Client: The target is a winged helix-turn-helix transcriptional regulator.

Target sequence: MTALYDEALAPIGVTVAQFSLLRHVQRMAPVSLSDLATSMGLDRSTVGRNTKLLERTKLLATIPGEDLRESTVVLTKRGARALAEGAPLWEQAQARIGAVLGEDGKRSLKRLMTAV

Starting minibinder sequence: PSKKEKKILLVQAALILRKLAKKSSEIDPKFDEEFRKAVQRVAAADDDEEDLDKEIDKVIRKFARFVKEHAGGKVGKSKLFKKLKKIAKKLQQ

A model of the two together, with the target as the first chain:
Amino acid sequence: MTALYDEALAPIGVTVAQFSLLRHVQRMAPVSLSDLATSMGLDRSTVGRNTKLLERTKLLATIPGEDLRESTVVLTKRGARALAEGAPLWEQAQARIGAVLGEDGKRSLKRLMTAV
Amino acid sequence: PSKKEKKILLVQAALILRKLAKKSSEIDPKFDEEFRKAVQRVAAADDDEEDLDKEIDKVIRKFARFVKEHAGGKVGKSKLFKKLKKIAKKLQQ
Repeated sequence: MTALYDEALAPIGVTVAQFSLLRHVQRMAPVSLSDLATSMGLDRSTVGRNTKLLERTKLLATIPGEDLRESTVVLTKRGARALAEGAPLWEQAQARIGAVLGEDGKRSLKRLMTAV
Repeated sequence: PSKKEKKILLVQAALILRKLAKKSSEIDPKFDEEFRKAVQRVAAADDDEEDLDKEIDKVIRKFARFVKEHAGGKVGKSKLFKKLKKIAKKLQQ
């Protein structure tokens, strides 16, 4: 399943996991890595690795703070553009998966992919 | 402080305010959300963006007013609020 989403998102250079991370950052930034991981239900190391990858492509930026032991993530303008460009690609993948899986299968997958 | 330093201080303030808002009902959740968005906007902007200095100053004034308004309440005694006061002082130098 993730392969279909990753294929759909290839034009913007992110995996489905990275796109999901960008969506959470857009909603929460500025946000600590710990809070981001908690919101996504992921471990800190997984979020940290993907944040670093997205920072290297300039979709996110991190700001260190001396009083905070942890990096703070902000969404860049490029990251916001990637989210805007990725939204229709994501929707197209949803439609394709819906055509294959039916509405029950799509609903189950949506809960797994977008749990809040 | 420089534009870069102001962005860093404001980001720190947003994180501390978030923590404080979770612990205290004195903090209006709407203010917390609006401040977060304002800080994210200025932190994401390129340093050469038109009117960025004005936008940063608006956010600083809003933050300074918040600190002044809450200094006398129960939240004003907290360790987190003392950190906010220090940031506000640095932003106004």

Consultant: All the structures here, and all the gains or losses in binding, are computed rather than measured.

Client: If you tried K19R+K22F+A44M+E49Q in the binder, what would you anticipate for binding?

Consultant: A large predicted decline, so the starting design remains the incumbent. M44, on the binder's second helix, fits against target L75, T76 and K77, which alanine only grazes. But the salt bridge from binder loop residue E49 to target K77 becomes a neutral hydrogen bond, a plausible cost. Binder R19 and F22 make no lasting contact.

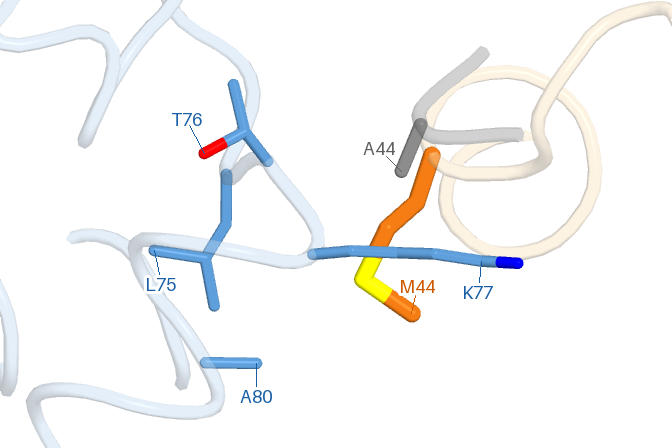
A44M beside target L75, T76, K77 and A80, with the old side chain gray, the new one orange and target residues blue. Each close-up shows one of several predicted models, with close polar atoms joined by dashes; the text counts only contacts that most of the models share.

Client: What happens to binding in the A43Q+E49T mutant?

Consultant: It likely falls sharply. Binder position 43 merely trades a light touch on target V74 for one on I63, while T49 loses hold of target K77. Binder D46 pairs with that lysine instead, apparently without making up the loss.

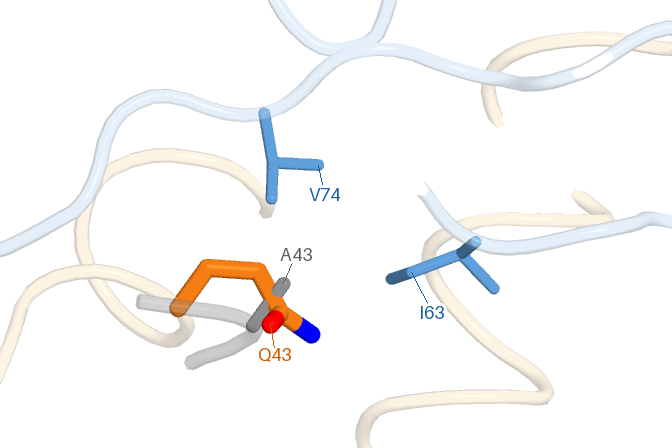
A43Q with target I63 and V74.

Client: Does Q12V+A14M+L15P+A44V make the association less stable?

Consultant: No, predicted stability is about the same, and the incumbent stays. On the binder's first helix, M14 leans on target P30, V12 makes only glancing contacts, and P15 keeps target V31 and T72 but loses L68. Binder V44 meets target T76, while binder I8 leaves target I63. Gains and losses may cancel, although proline usually strains a helix.

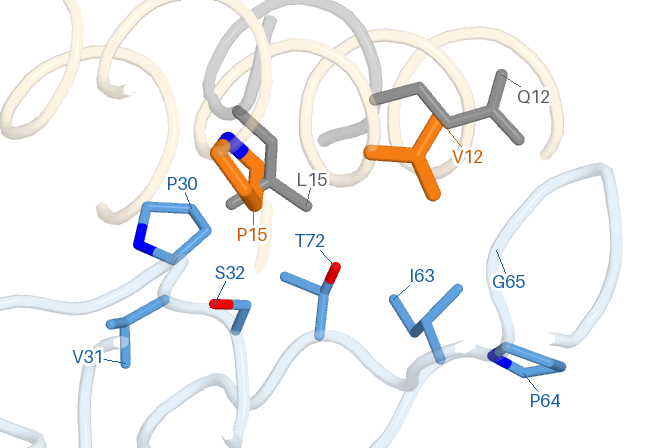
L15P and Q12V near target V31, I63, P64, G65 and T72.

Client: Tell me plainly whether Q12K+K22E+R36Q+E49R helps or harms binding.

Consultant: It harms predicted binding badly. Binder K12 gains a salt bridge to target E66, but Q36 only rests on target P30, giving up the arginine's hydrogen bonds to the backbone of target R27 and A29. E49R also replaces the partner of target K77 with a like charge. Those losses probably outweigh the new pair.

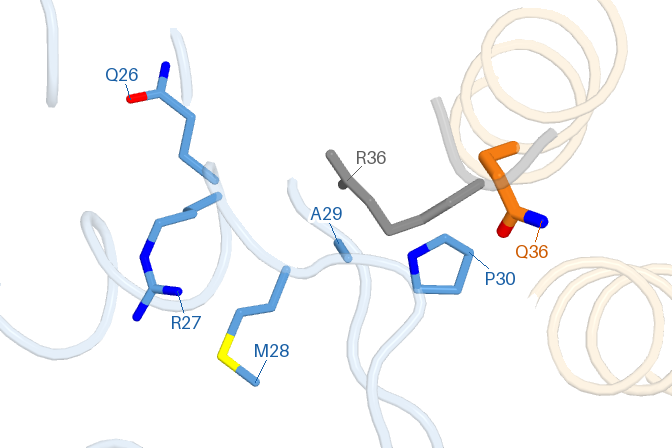
R36Q beside target Q26 through P30.

Client: What would you expect from I8F+A44K?

Consultant: A steep decline in modelled binding. The mutant cannot be placed reliably on the target, so its contacts are unknown. Phenylalanine might fit poorly where binder I8 meets target I63, and the new lysine might repel target K77.

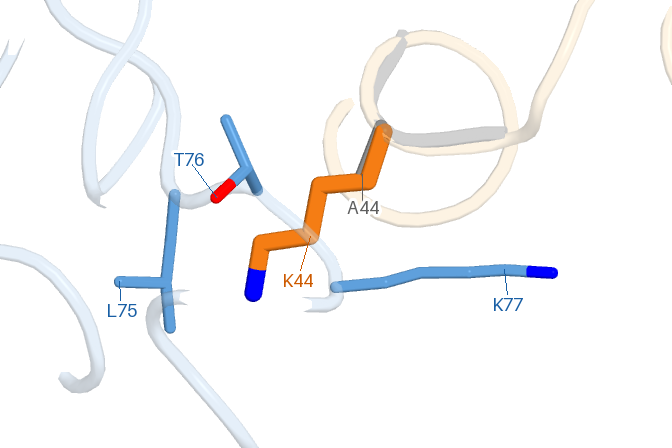
A44K near target L75, T76 and K77, with the mutant laid onto the incumbent's pose.

Client: How does binding respond to A14G+L15D+R36E+Q40H?

Consultant: It likely drops a long way, and no dependable arrangement emerges. In the incumbent, binder L15 nestles against target V31, L68 and T72, while binder R36 and Q40 hydrogen-bond to the target's backbone. Burying aspartate could be costly, and glutamate cannot donate hydrogen bonds as arginine does.

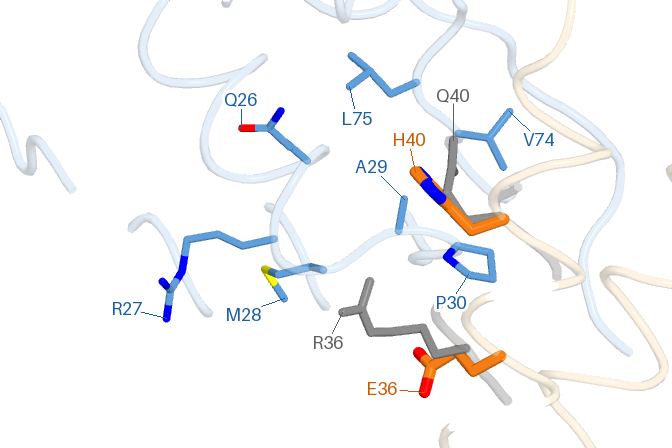
Q40H and R36E with target R27, M28, A29, P30 and L75.

Client: Does K19W+E49Q destabilize the association?

Consultant: Yes, it is predicted to be much less stable. Binder position 19 has no settled contact as either lysine or tryptophan. Q49 again reduces the salt bridge with target K77 to a hydrogen bond, and binder I8 slips off target I63. The recurrence suggests that the charge at 49 matters, though both E49Q mutants also alter K19.

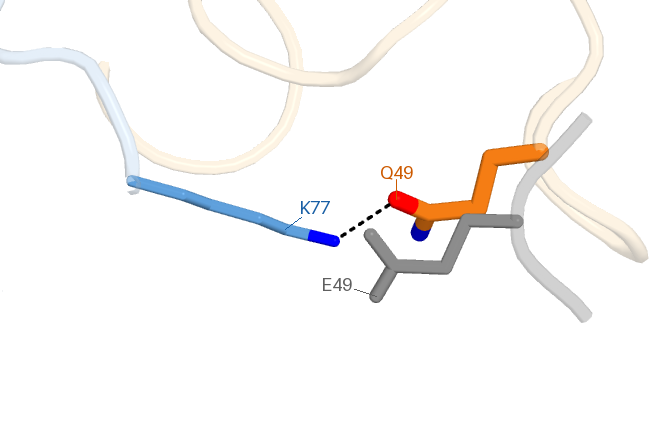
E49Q with target K77.

Client: Plainly, does L15F+R36M+Q40E+A43V help or harm?

Consultant: It does considerable harm to computed binding. With no trustworthy placement, the reason is a guess: methionine cannot reproduce the side-chain hydrogen bonds of binder R36, and phenylalanine may crowd the space by target V31 and T72.

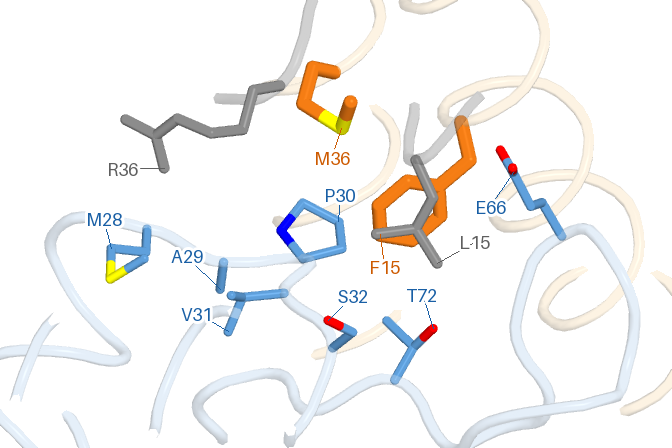
L15F and R36M near target M28, A29, V31 and T72.

Client: What outcome would you anticipate for L15W+A44V+E49D+K83L?

Consultant: A large predicted decline, with the bound geometry again uncertain. Tryptophan may be too bulky for binder position 15, and aspartate has less reach toward target K77 than glutamate. Binder K83 has no regular target partner in the incumbent, and A44V also appears in the earlier neutral mutant, making these weaker suspects.

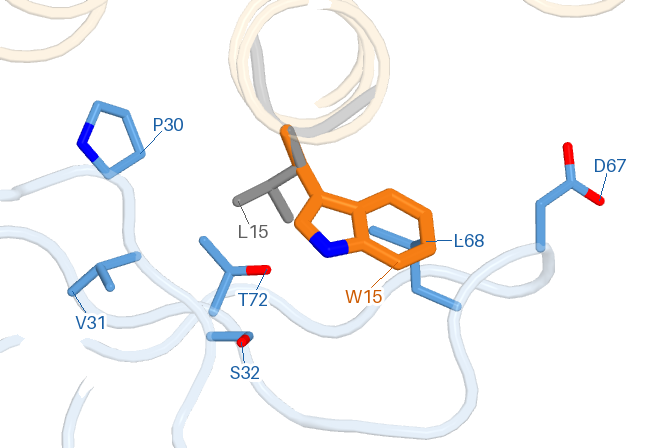
L15W near target V31, L68 and T72, with the mutant laid onto the incumbent's pose.

Client: What happens to binding with A14T+L15Q?

Consultant: It likely goes up, and this mutant becomes the incumbent. Binder Q15 exchanges leucine's hydrophobic contacts for hydrogen bonds to target T72 and the backbone of E66. Nearby, binder Q12 bonds to the backbone of target G65, and binder I8 and I16 meet target P64 and E66 respectively, though binder V39 loosens from target P30. T14, like alanine, only brushes that proline, so glutamine is the likelier contributor. Its neutral amide seems suited to the polar groups along this target loop.

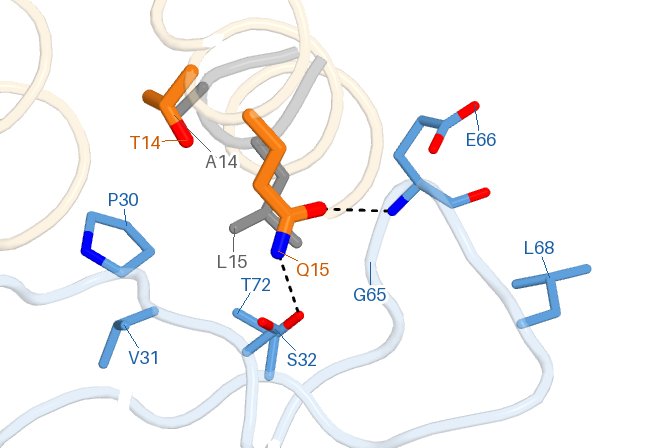
L15Q and A14T with target P30, V31, G65, E66 and T72.

Client: Does adding I8L+V39T+A44R+E49D make the complex less stable?

Consultant: Yes, far less stable in the prediction. Binder D49 fails to hold target K77, while R44 lies against target T76 and K77, bringing like charges together. Binder L8 keeps target P64 but loses I63, and T39 only skims target P30, as valine does. The altered charges around the lysine may be the main trouble.

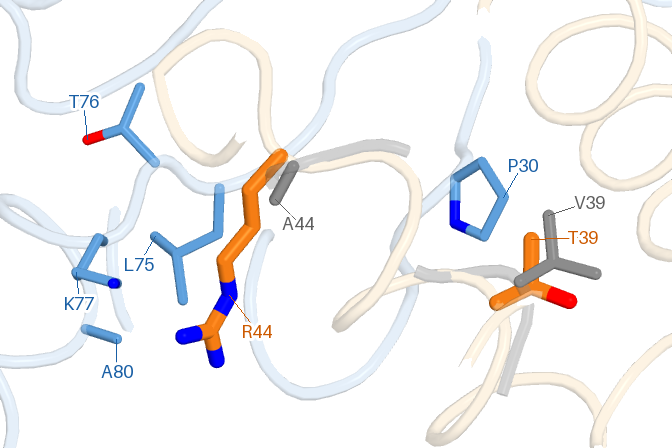
A44R and V39T with target P30, T76 and K77.

Client: Tell me whether I8R+E49D+G72N+V75A helps or harms.

Consultant: It harms expected binding. Binder R8 retains target P64 but gives up hydrophobic I63, and binder loop positions 72 and 75 remain without steady contacts. Here D49 does keep the salt bridge to target K77, which may be why the decline is milder than in the previous mutant.

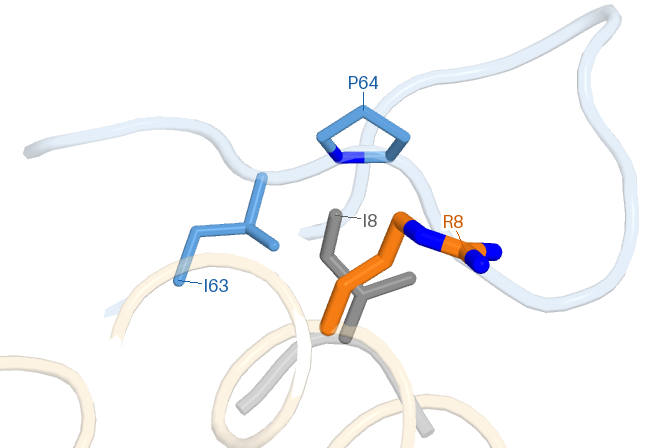
I8R beside target I63 and P64.

Client: If you tried A43G+A44L, what would you anticipate?

Consultant: A predicted decline. Binder L44 settles against target L75, T76 and A80, but G43 loses alanine's faint touch on target V74. On the first helix, binder I8 parts from target I63 and P64, and binder V11 from target T72. Glycine may loosen the second helix, or leucine may shift the binder; the two effects cannot be separated.

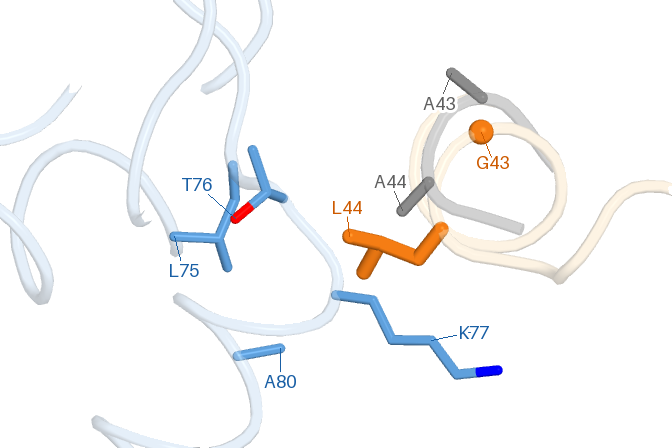
A44L and A43G near target L75, T76 and A80, with the old binder laid onto the new pose.

Client: Where does binding go in the A43T+A44M+E55M+K83R mutant?

Consultant: Likely up, and all four mutations pass into the new incumbent. Where the binder's alanines hardly reach, T43 now sits against target V74, and M44 against target L75 and T76. R83, on the binder's fourth helix, keeps the salt bridge that K83 by now makes to target E66 and adds a hydrogen bond to its backbone. Binder M55 has no lasting contact. Fuller packing and the added bond may both help, but no mutation is isolated. A44M also occurs in the very first mutant, so its company evidently matters.

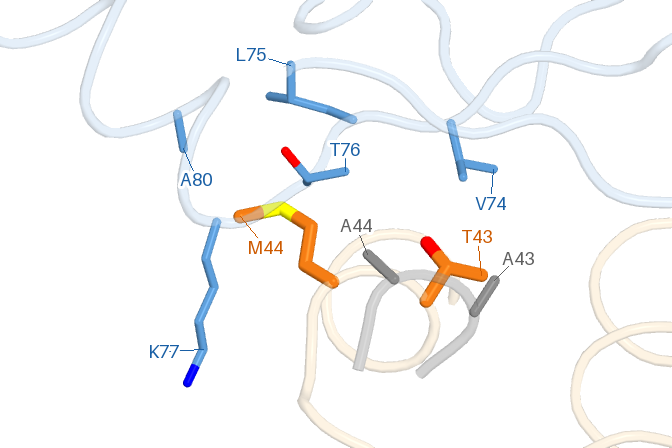
A44M and A43T with target V74, L75, T76 and K77.

Client: Is the association less stable with K7I+I8Y+R36K+E49T?

Consultant: Yes, modelled stability falls greatly. Binder Y8 keeps target I63 and bonds to the backbone of P64, while I7 loses only a marginal contact. However, binder K36 lies along target M28, A29 and P30 without arginine's backbone hydrogen bonds, and T49 releases target K77. Positive charge alone does not seem to reproduce what R36 does.

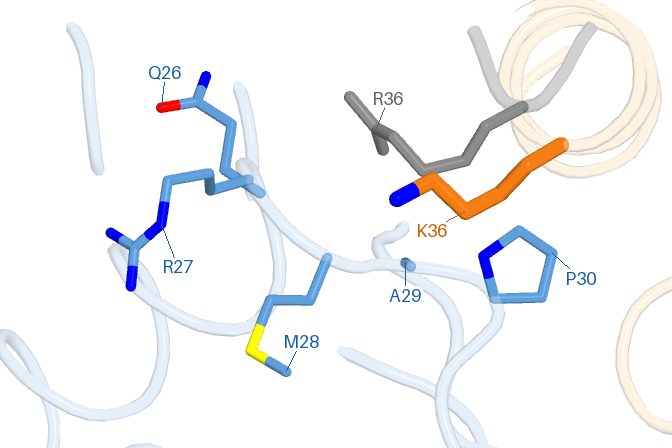
R36K beside target Q26 through P30.

Client: In plain terms, does R36G+D46G help or harm?

Consultant: It harms predicted binding. Binder G36 scarcely reaches target A29 and P30, losing arginine's packing and hydrogen bonds, while G46 drops only a slight contact with target K77. Binder R18 and Q40 gain bonds to the backbone of target P30 and A29 respectively, perhaps softening the loss.

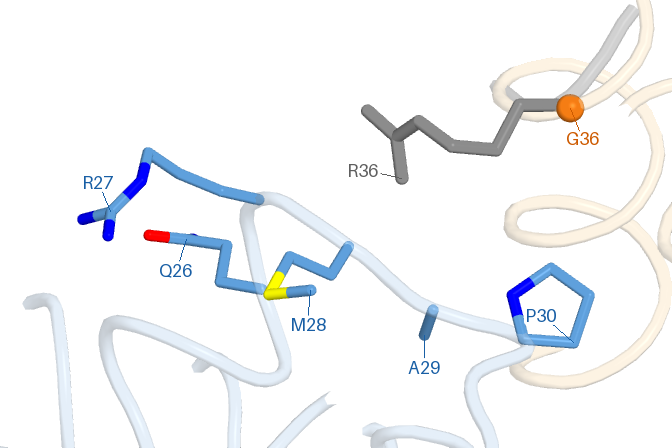
R36G beside target Q26 through P30.

Client: Which design comes out best, and what does this target want from a binder?

Consultant: The best carries A14T+L15Q+A43T+A44M+E55M+K83R. It is predicted to bind far better than the start, with a confidently modelled interface.

Final sequence: PSKKEKKILLVQATQILRKLAKKSSEIDPKFDEEFRKAVQRVTMADDDEEDLDKMIDKVIRKFARFVKEHAGGKVGKSKLFKRLKKIAKKLQQ

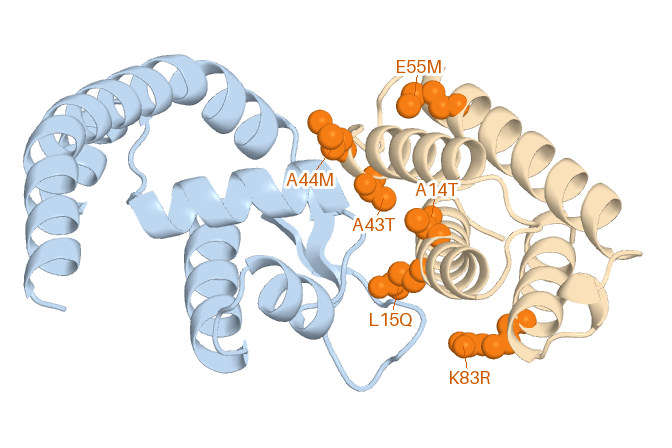
The whole final complex, with the target pale blue, the binder pale orange and side chains that differ from the start as orange spheres.

Consultant: The predictions favor keeping binder R36, which bonds to the backbone of target R27 and A29, and binder E49, which pairs with target K77. Every mutant altering either fares worse, although each carries other mutations too.

On the binder's first helix, they favor aliphatic I8 and V11 against the target patch of P30, I63 and P64, and neutral amides at 12 and 15 to bond with target G65, E66 and T72. Binder K19 and R83 supply positive charges around target E66. On the second helix, Q40 bonds to the target's backbone, while uncharged T43 and M44 cover target V74, L75 and T76.

Judging from combined mutations, the predictions disfavor aromatic or acidic residues at binder position 15, glycine at 43, replacements for I8, and positive charge at 44 or 49 beside target K77.